Scientist: The target is Peptidase propeptide and YPEB domain-containing protein from Oceanospirillales, possibly one domain of it: MKIRFAFLVMAVGMINQACAGSDITDAQVREWVAEGRIMSFVDIMAANKSRLDGRLLDLEIEQEDDSIVYEVEVLREDGEVREFHIDAASGSVLKEERDD

The starting antibody Fv, numbered sequentially along each chain, is: VH: EVQLVQSGAEVKKPGASVKVSCKASGYTFTVYVMHWVRQAPGQGLEWIGYIDNFEGKITYARKFQGRVTMTADTSTSTVYMELSSLRSEDTAVYYCARLGLGLFSILDYWGQGTLVTVSS VL: DVQVTQSPSSLSASVGDRVTITCRSSQSHLEWIAELFLSWYLHKPGKAPQLLIYEASSRASGVPDRFSGSGSGTDFTLTISSLQPEDFATYYCQQGFEEPYTFGQGTKVEIK

Folding the sequences together gives this model.
């Protein structure tokens, strides 16, 4: 199982320094949860238990504009891989797709 | 009904190798990760490593790297753990344990254990 | 490597007693999801270990409700609310948030 943090950053003019603070950190995620800006992944799991049933293959958190999204990849009992995009603030599934 | 059935007890001399089997049934073998855990006399549980049959990933604890090899045979739903260059401190009960499909590290079903005795 | 340390190493208690076992992780990375990777096992000599608690607080199927787990971050507890004769065993926590997936050293519970 892989747990990764991803942050899409629009670098302007200073690409060689873009990665110094580009990775989302545990501290950043904890701060967002503490501020109530996002739900913890524990609460995301609880809110979506039936849809996230299976083995977690990948977990990413991304920021796009004003939105924060959990990207979750799950291996189902039948061997099918599903990918979910979940709004981190509300816990609602934004997108579910088969990962071929 | 999930079952993990391991091979029988073994007695080995120092420097030899042992290969323990773990036959799985009652579930989709390739979806689940198999872990190996041991317990030496008077000691706690010690994690050895895992084999992920879906992604083909194999990981060993640093202590065992270079001496342990894990393999799987999907046609018989069997996982093997081979430990080489045996020492007396390798005397232990060796368990296979399935990582469950709860999203996180849950060893939900265990084999009955295989006693490996290393003595001169 | 992440270390998990249990306390106490052993205890003696009477049937009906409340028993609390603690597990402390040296892990300070991924603390916000650490509870999702924390499990508790019961182990009796001659038998395979048995999963009791997963995700720090969820009981495995068939586990009596006298067993409960709690905690987050680096500090976790297993509680047996009313100890029964069949509960004498060694209890282990395990962290699964980073390799190697280490076990605590164990807590032996003896029934007096």

Colleague: All structures and binding outcomes here are computed predictions, with nothing measured in an assay.

Scientist: How does heavy-chain L101N + light-chain H29N fare?

Colleague: It ranks about the same as the starting design, which remains the parent. Leu101 rests against target Gly54, Arg55 and Glu77, and His29 hydrogen-bonds to target Asp26. Both asparagines only graze those partners, so neither original side chain seems essential.

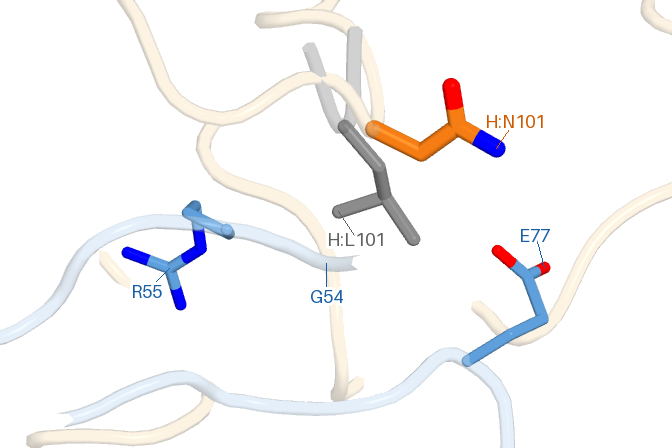
Heavy-chain L101N beside target Gly54, Arg55 and Glu77, with the old side chain gray, the new one orange and target residues blue. Each close-up shows one of several predicted models, with close polar atoms joined by dashes; the text counts only contacts that most of the models share.

Scientist: What about heavy-chain V33Y + light-chain L30N?

Colleague: That design ranks worse. In the parent, Val33 touches target Arg55, while Leu30 meets target Ile3, Phe5 and Asp26. Tyrosine may crowd its site, or asparagine may suit greasy neighbors poorly, but no reliable pose emerges to tell.

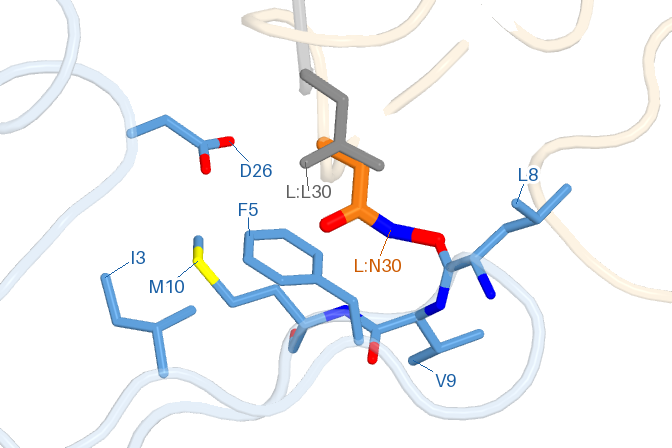
Light-chain L30N near target Ile3, Phe5 and Asp26.

Scientist: And light-chain H29Y alone?

Colleague: The ranking is essentially unchanged. Tyrosine gives up histidine's hydrogen bond to target Asp26, but the backbone of light-chain Glu31 gains one to the same residue, possibly compensating.

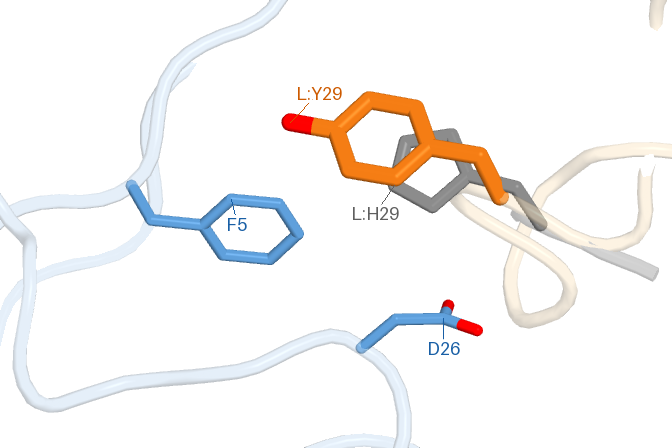
Light-chain H29Y with target Phe5 and Asp26.

Scientist: What does heavy-chain T28K+V31W do?

Colleague: It ranks worse. The parent's Thr28 skims target Glu77, and Val31 fits against target Leu75 and Glu77. The larger replacements may be hard to accommodate, though the new pose is too uncertain to interpret.

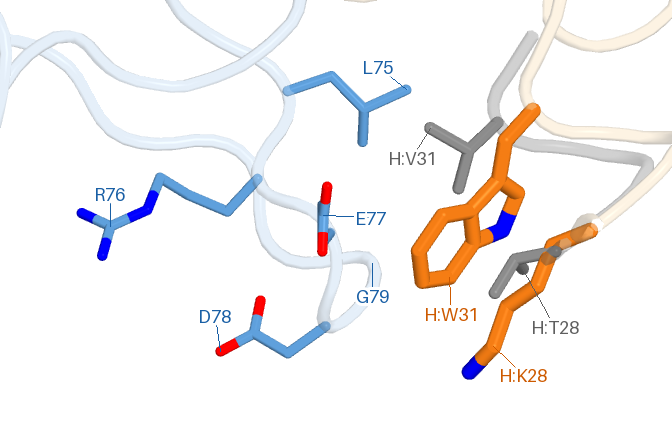
Heavy-chain T28K+V31W near target Leu75, Arg76 and Glu77.

Scientist: How about heavy-chain F54Y+L103F?

Colleague: This one ranks about level with the parent. Tyr54 keeps phenylalanine's contact with target Leu75 but loses target Val81, while Phe103 lies against target Met45 as leucine does. Both substitutions largely preserve the original chemistry, which may explain the tolerance.

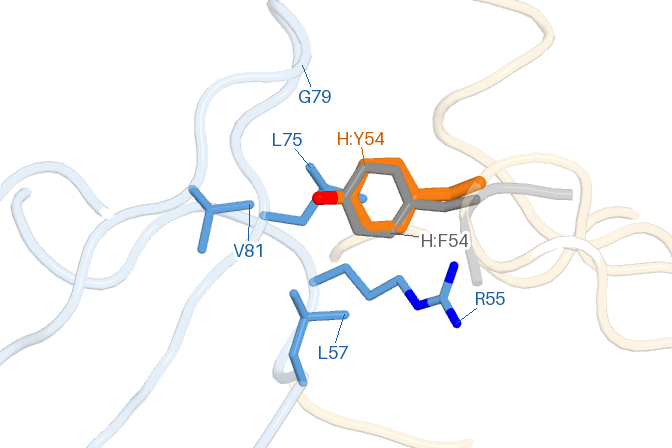
Heavy-chain F54Y beside target Leu75 and Val81.

Scientist: What happens with heavy-chain V31N + light-chain L30V?

Colleague: It ranks about the same, so the parent stays. Asn31 still touches target Leu75 and trades packing against target Glu77 for a hydrogen bond to its backbone. The shorter Val30 keeps target Phe5 but lets go of Ile3 and Asp26. Gains and losses may cancel.

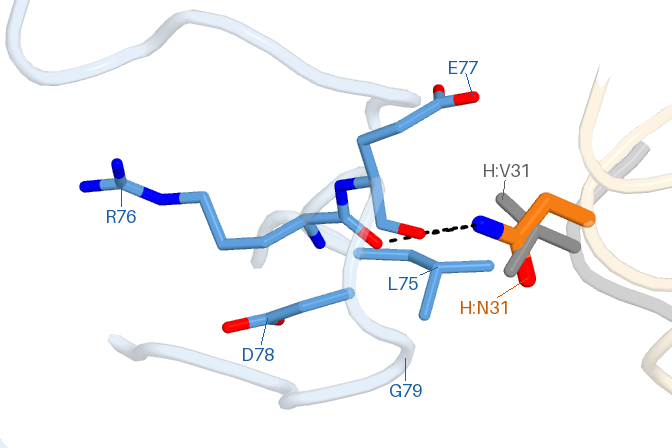
Heavy-chain V31N with target Leu75 and Glu77.

Scientist: And heavy-chain L99M+I106G?

Colleague: That ranks better and becomes the parent. Neither position holds a steady target contact before or after, so the effect is probably indirect, perhaps through the shape of their loop, CDR-H3. As the pose shifts, heavy-chain Gly102 gains a backbone-to-backbone hydrogen bond with Leu56 in a target strand, and heavy-chain Thr28 bonds to the backbone of target Glu77, although some packing is lost.

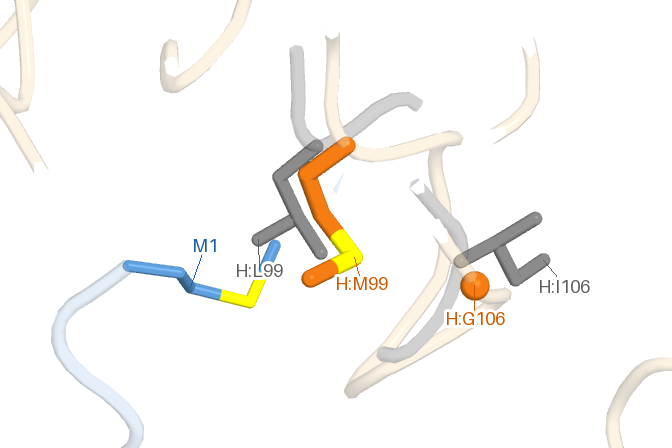
Heavy-chain L99M+I106G with target Met1.

Scientist: Where does heavy-chain G102L+L103V land?

Colleague: It ranks worse. Gly102's backbone bonds to target Gly54 and Leu56 disappear, and Leu102 leans on target Leu52 instead. Position 103 moves from target Leu56 to Met45. Glycine may permit a backbone approach that leucine hinders, though this pair cannot isolate the cause.

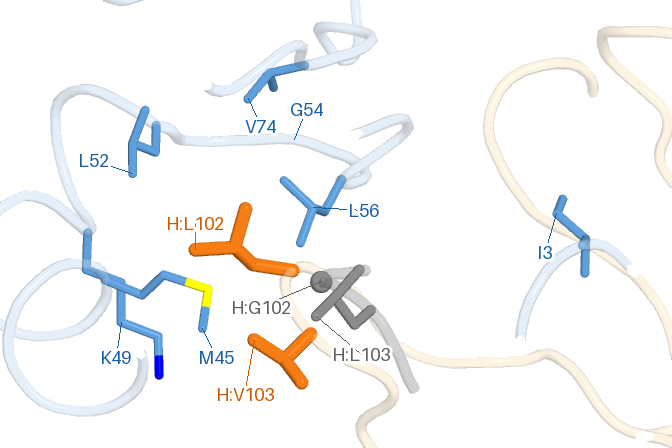
Heavy-chain G102L+L103V among target Met45, Leu52, Gly54 and Leu56.

Scientist: What does heavy-chain T28K+V31W do on this parent?

Colleague: Here it ranks far worse. Lys28 keeps threonine's bond to the backbone of target Glu77, and Trp31 adds target Gly54 and Arg76 to valine's contacts. But the pose shifts, costing heavy-chain Tyr32 its packing against target Glu77 and heavy-chain Gly102 its bond to target Leu56. Extra bulk seems to buy local contact at the expense of the wider fit.

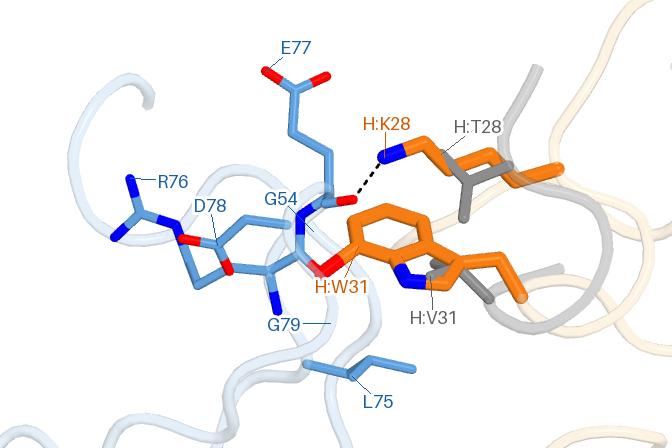
Heavy-chain T28K+V31W beside target Gly54, Leu75, Arg76 and Glu77.

Scientist: And heavy-chain T28K+D52S?

Colleague: The design ranks worse. Position 28 switches its hydrogen bond from the backbone of target Glu77 to that of Asp78. Asp52's salt bridge with target Arg55 becomes a hydrogen bond from neutral serine. Losing that charge pair may matter, although heavy-chain Glu55 picks up a bridge to the same arginine and Lys28 could share the blame.

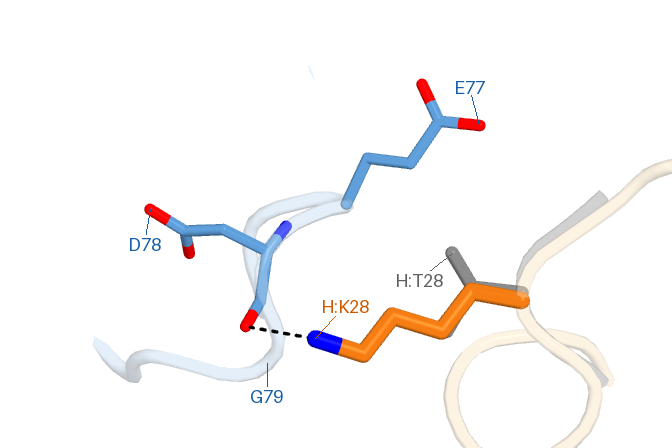
Heavy-chain T28K near target Glu77, Asp78 and Gly79.

Scientist: How does heavy-chain L101K + light-chain L30V compare?

Colleague: It ranks better, and both substitutions carry forward. Where Leu101 touches target Gly54 and Arg55, Lys101 keeps the glycine contact and forms a salt bridge with Asp53 in a target loop. Val30 exchanges leucine's packing against target Phe5 and Phe7 for a backbone hydrogen bond to target Arg30. The new charge pair is a plausible reason, but neither substitution appears alone.

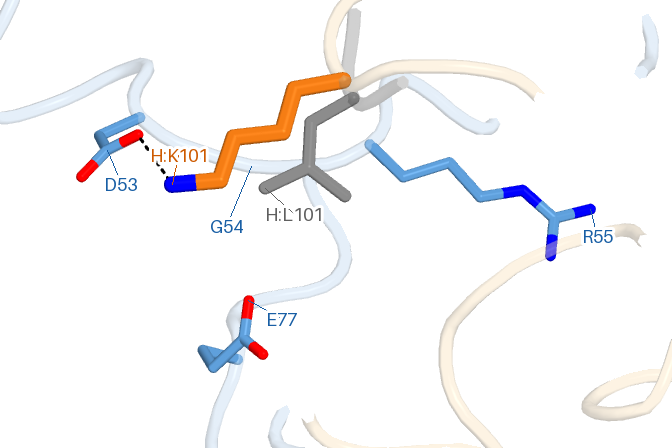
Heavy-chain L101K with target Asp53, Gly54 and Arg55.

Scientist: What about heavy-chain S105G?

Colleague: This design ranks better and takes over as parent. Neither serine nor glycine steadily touches the target, so glycine's flexibility may help CDR-H3 settle. In the shifted pose, light-chain Val30 loses its bond to target Arg30, while light-chain Glu31 gains a salt bridge there. That glutamate also bonds through its backbone to target Asp26, despite bringing two negative charges close.

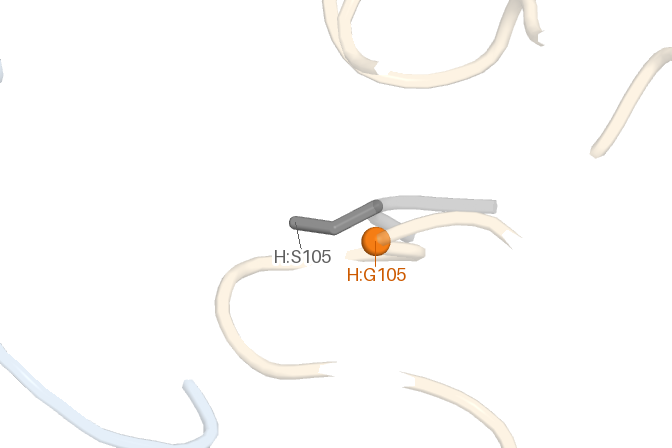
Heavy-chain S105G, with no target residue near enough to draw.

Scientist: What comes of light-chain E31W+Y101L?

Colleague: The ranking hardly moves, and the parent stands. Trp31 leaves target Asp26 and Arg30 for Val12. Leu101 loses tyrosine's hydrogen bonds to the backbone of target Ala11 and Gly13, only brushing target Val9. Light-chain Glu35 takes over the salt bridge to target Arg30, perhaps offsetting the losses.

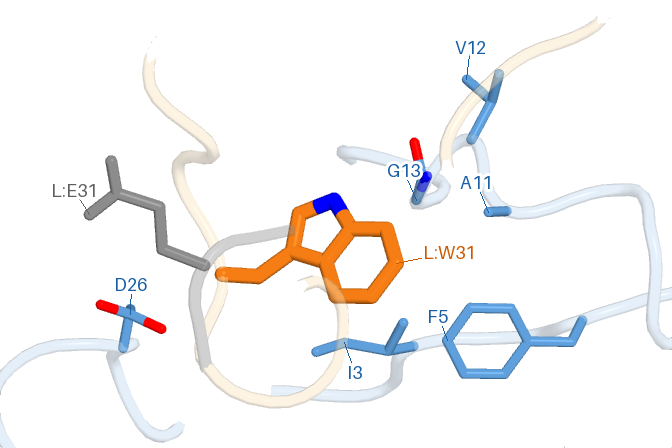
Light-chain E31W near target Val12 and Asp26, with the old binder laid onto the new pose.

Scientist: And heavy-chain L103R?

Colleague: It ranks far worse. Arginine retains leucine's contact with target Leu56, adds target Ile3 and hydrogen-bonds to the backbone of target Lys2. Those contacts do not explain the drop. Placing a charge among hydrophobic neighbors may be costly, which fits phenylalanine being tolerated here.

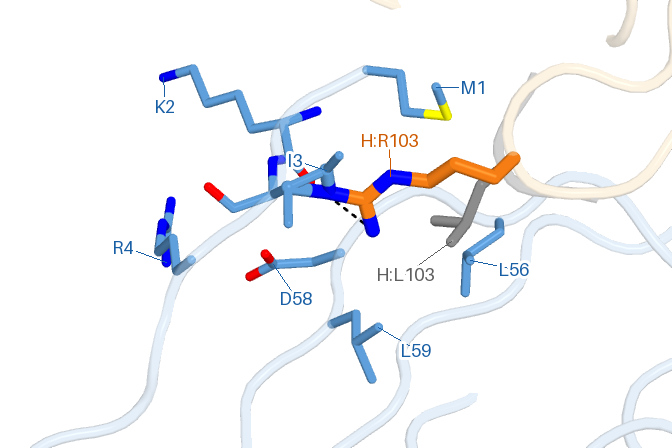
Heavy-chain L103R beside target Lys2, Ile3 and Leu56.

Scientist: How does heavy-chain Y50F do?

Colleague: It ranks about even with the parent and is not kept. Tyr50 touches target Ala11, whereas phenylalanine, lacking the hydroxyl, has no steady partner. That contact appears to contribute little.

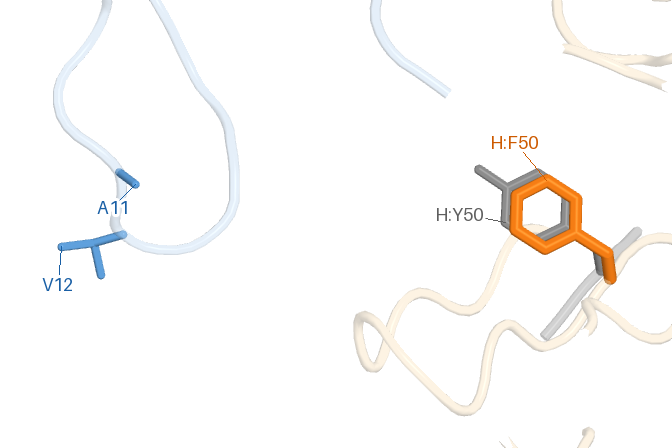
Heavy-chain Y50F with target Ala11 and Val12.

Scientist: Which design is best overall?

Colleague: The one carrying heavy-chain L99M+L101K+S105G+I106G + light-chain L30V. It ranks far better than the start, and its interface is confidently predicted. Its sequence is: VH: EVQLVQSGAEVKKPGASVKVSCKASGYTFTVYVMHWVRQAPGQGLEWIGYIDNFEGKITYARKFQGRVTMTADTSTSTVYMELSSLRSEDTAVYYCARMGKGLFGGLDYWGQGTLVTVSS VL: DVQVTQSPSSLSASVGDRVTITCRSSQSHVEWIAELFLSWYLHKPGKAPQLLIYEASSRASGVPDRFSGSGSGTDFTLTISSLQPEDFATYYCQQGFEEPYTFGQGTKVEIK

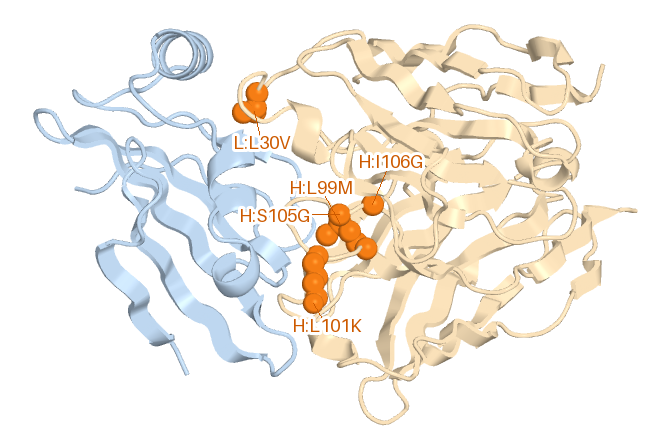
The whole final complex, with the target pale blue, the binder pale orange and side chains that differ from the start as orange spheres.

Scientist: So what does this target want from a binder?

Colleague: The predictions favor a CDR-H3 that pairs its backbone with target Gly54 and Leu56. On the heavy chain, that means glycine at 102, a hydrophobic residue at 103 and lysine at 101 facing target Asp53. Glycine at 105 helps without steady contact, and glycine at 106 is favored together with methionine at 99. Elsewhere on that chain, compact Thr28 and Val31 join Tyr32 around target Glu77, acidic Asp52 pairs with target Arg55, and aromatic Phe54 covers target Leu75 and Val81.

On the light chain, the modelled interface places Trp32 against target Val29, Phe41, Leu59, Ile61 and Tyr70, and Leu36 against target Phe41, Val42 and Met45. Large hydrophobic side chains seem suited to both positions, though no substitution tests them. Light-chain 29, 31 and 101 appear more forgiving.

The predictions disfavor arginine at heavy-chain 103 and the bulky heavy-chain pair T28K+V31W most strongly. On evidence from paired substitutions only, they also argue against replacing heavy-chain Gly102 or Asp52, and against heavy-chain V33Y + light-chain L30N.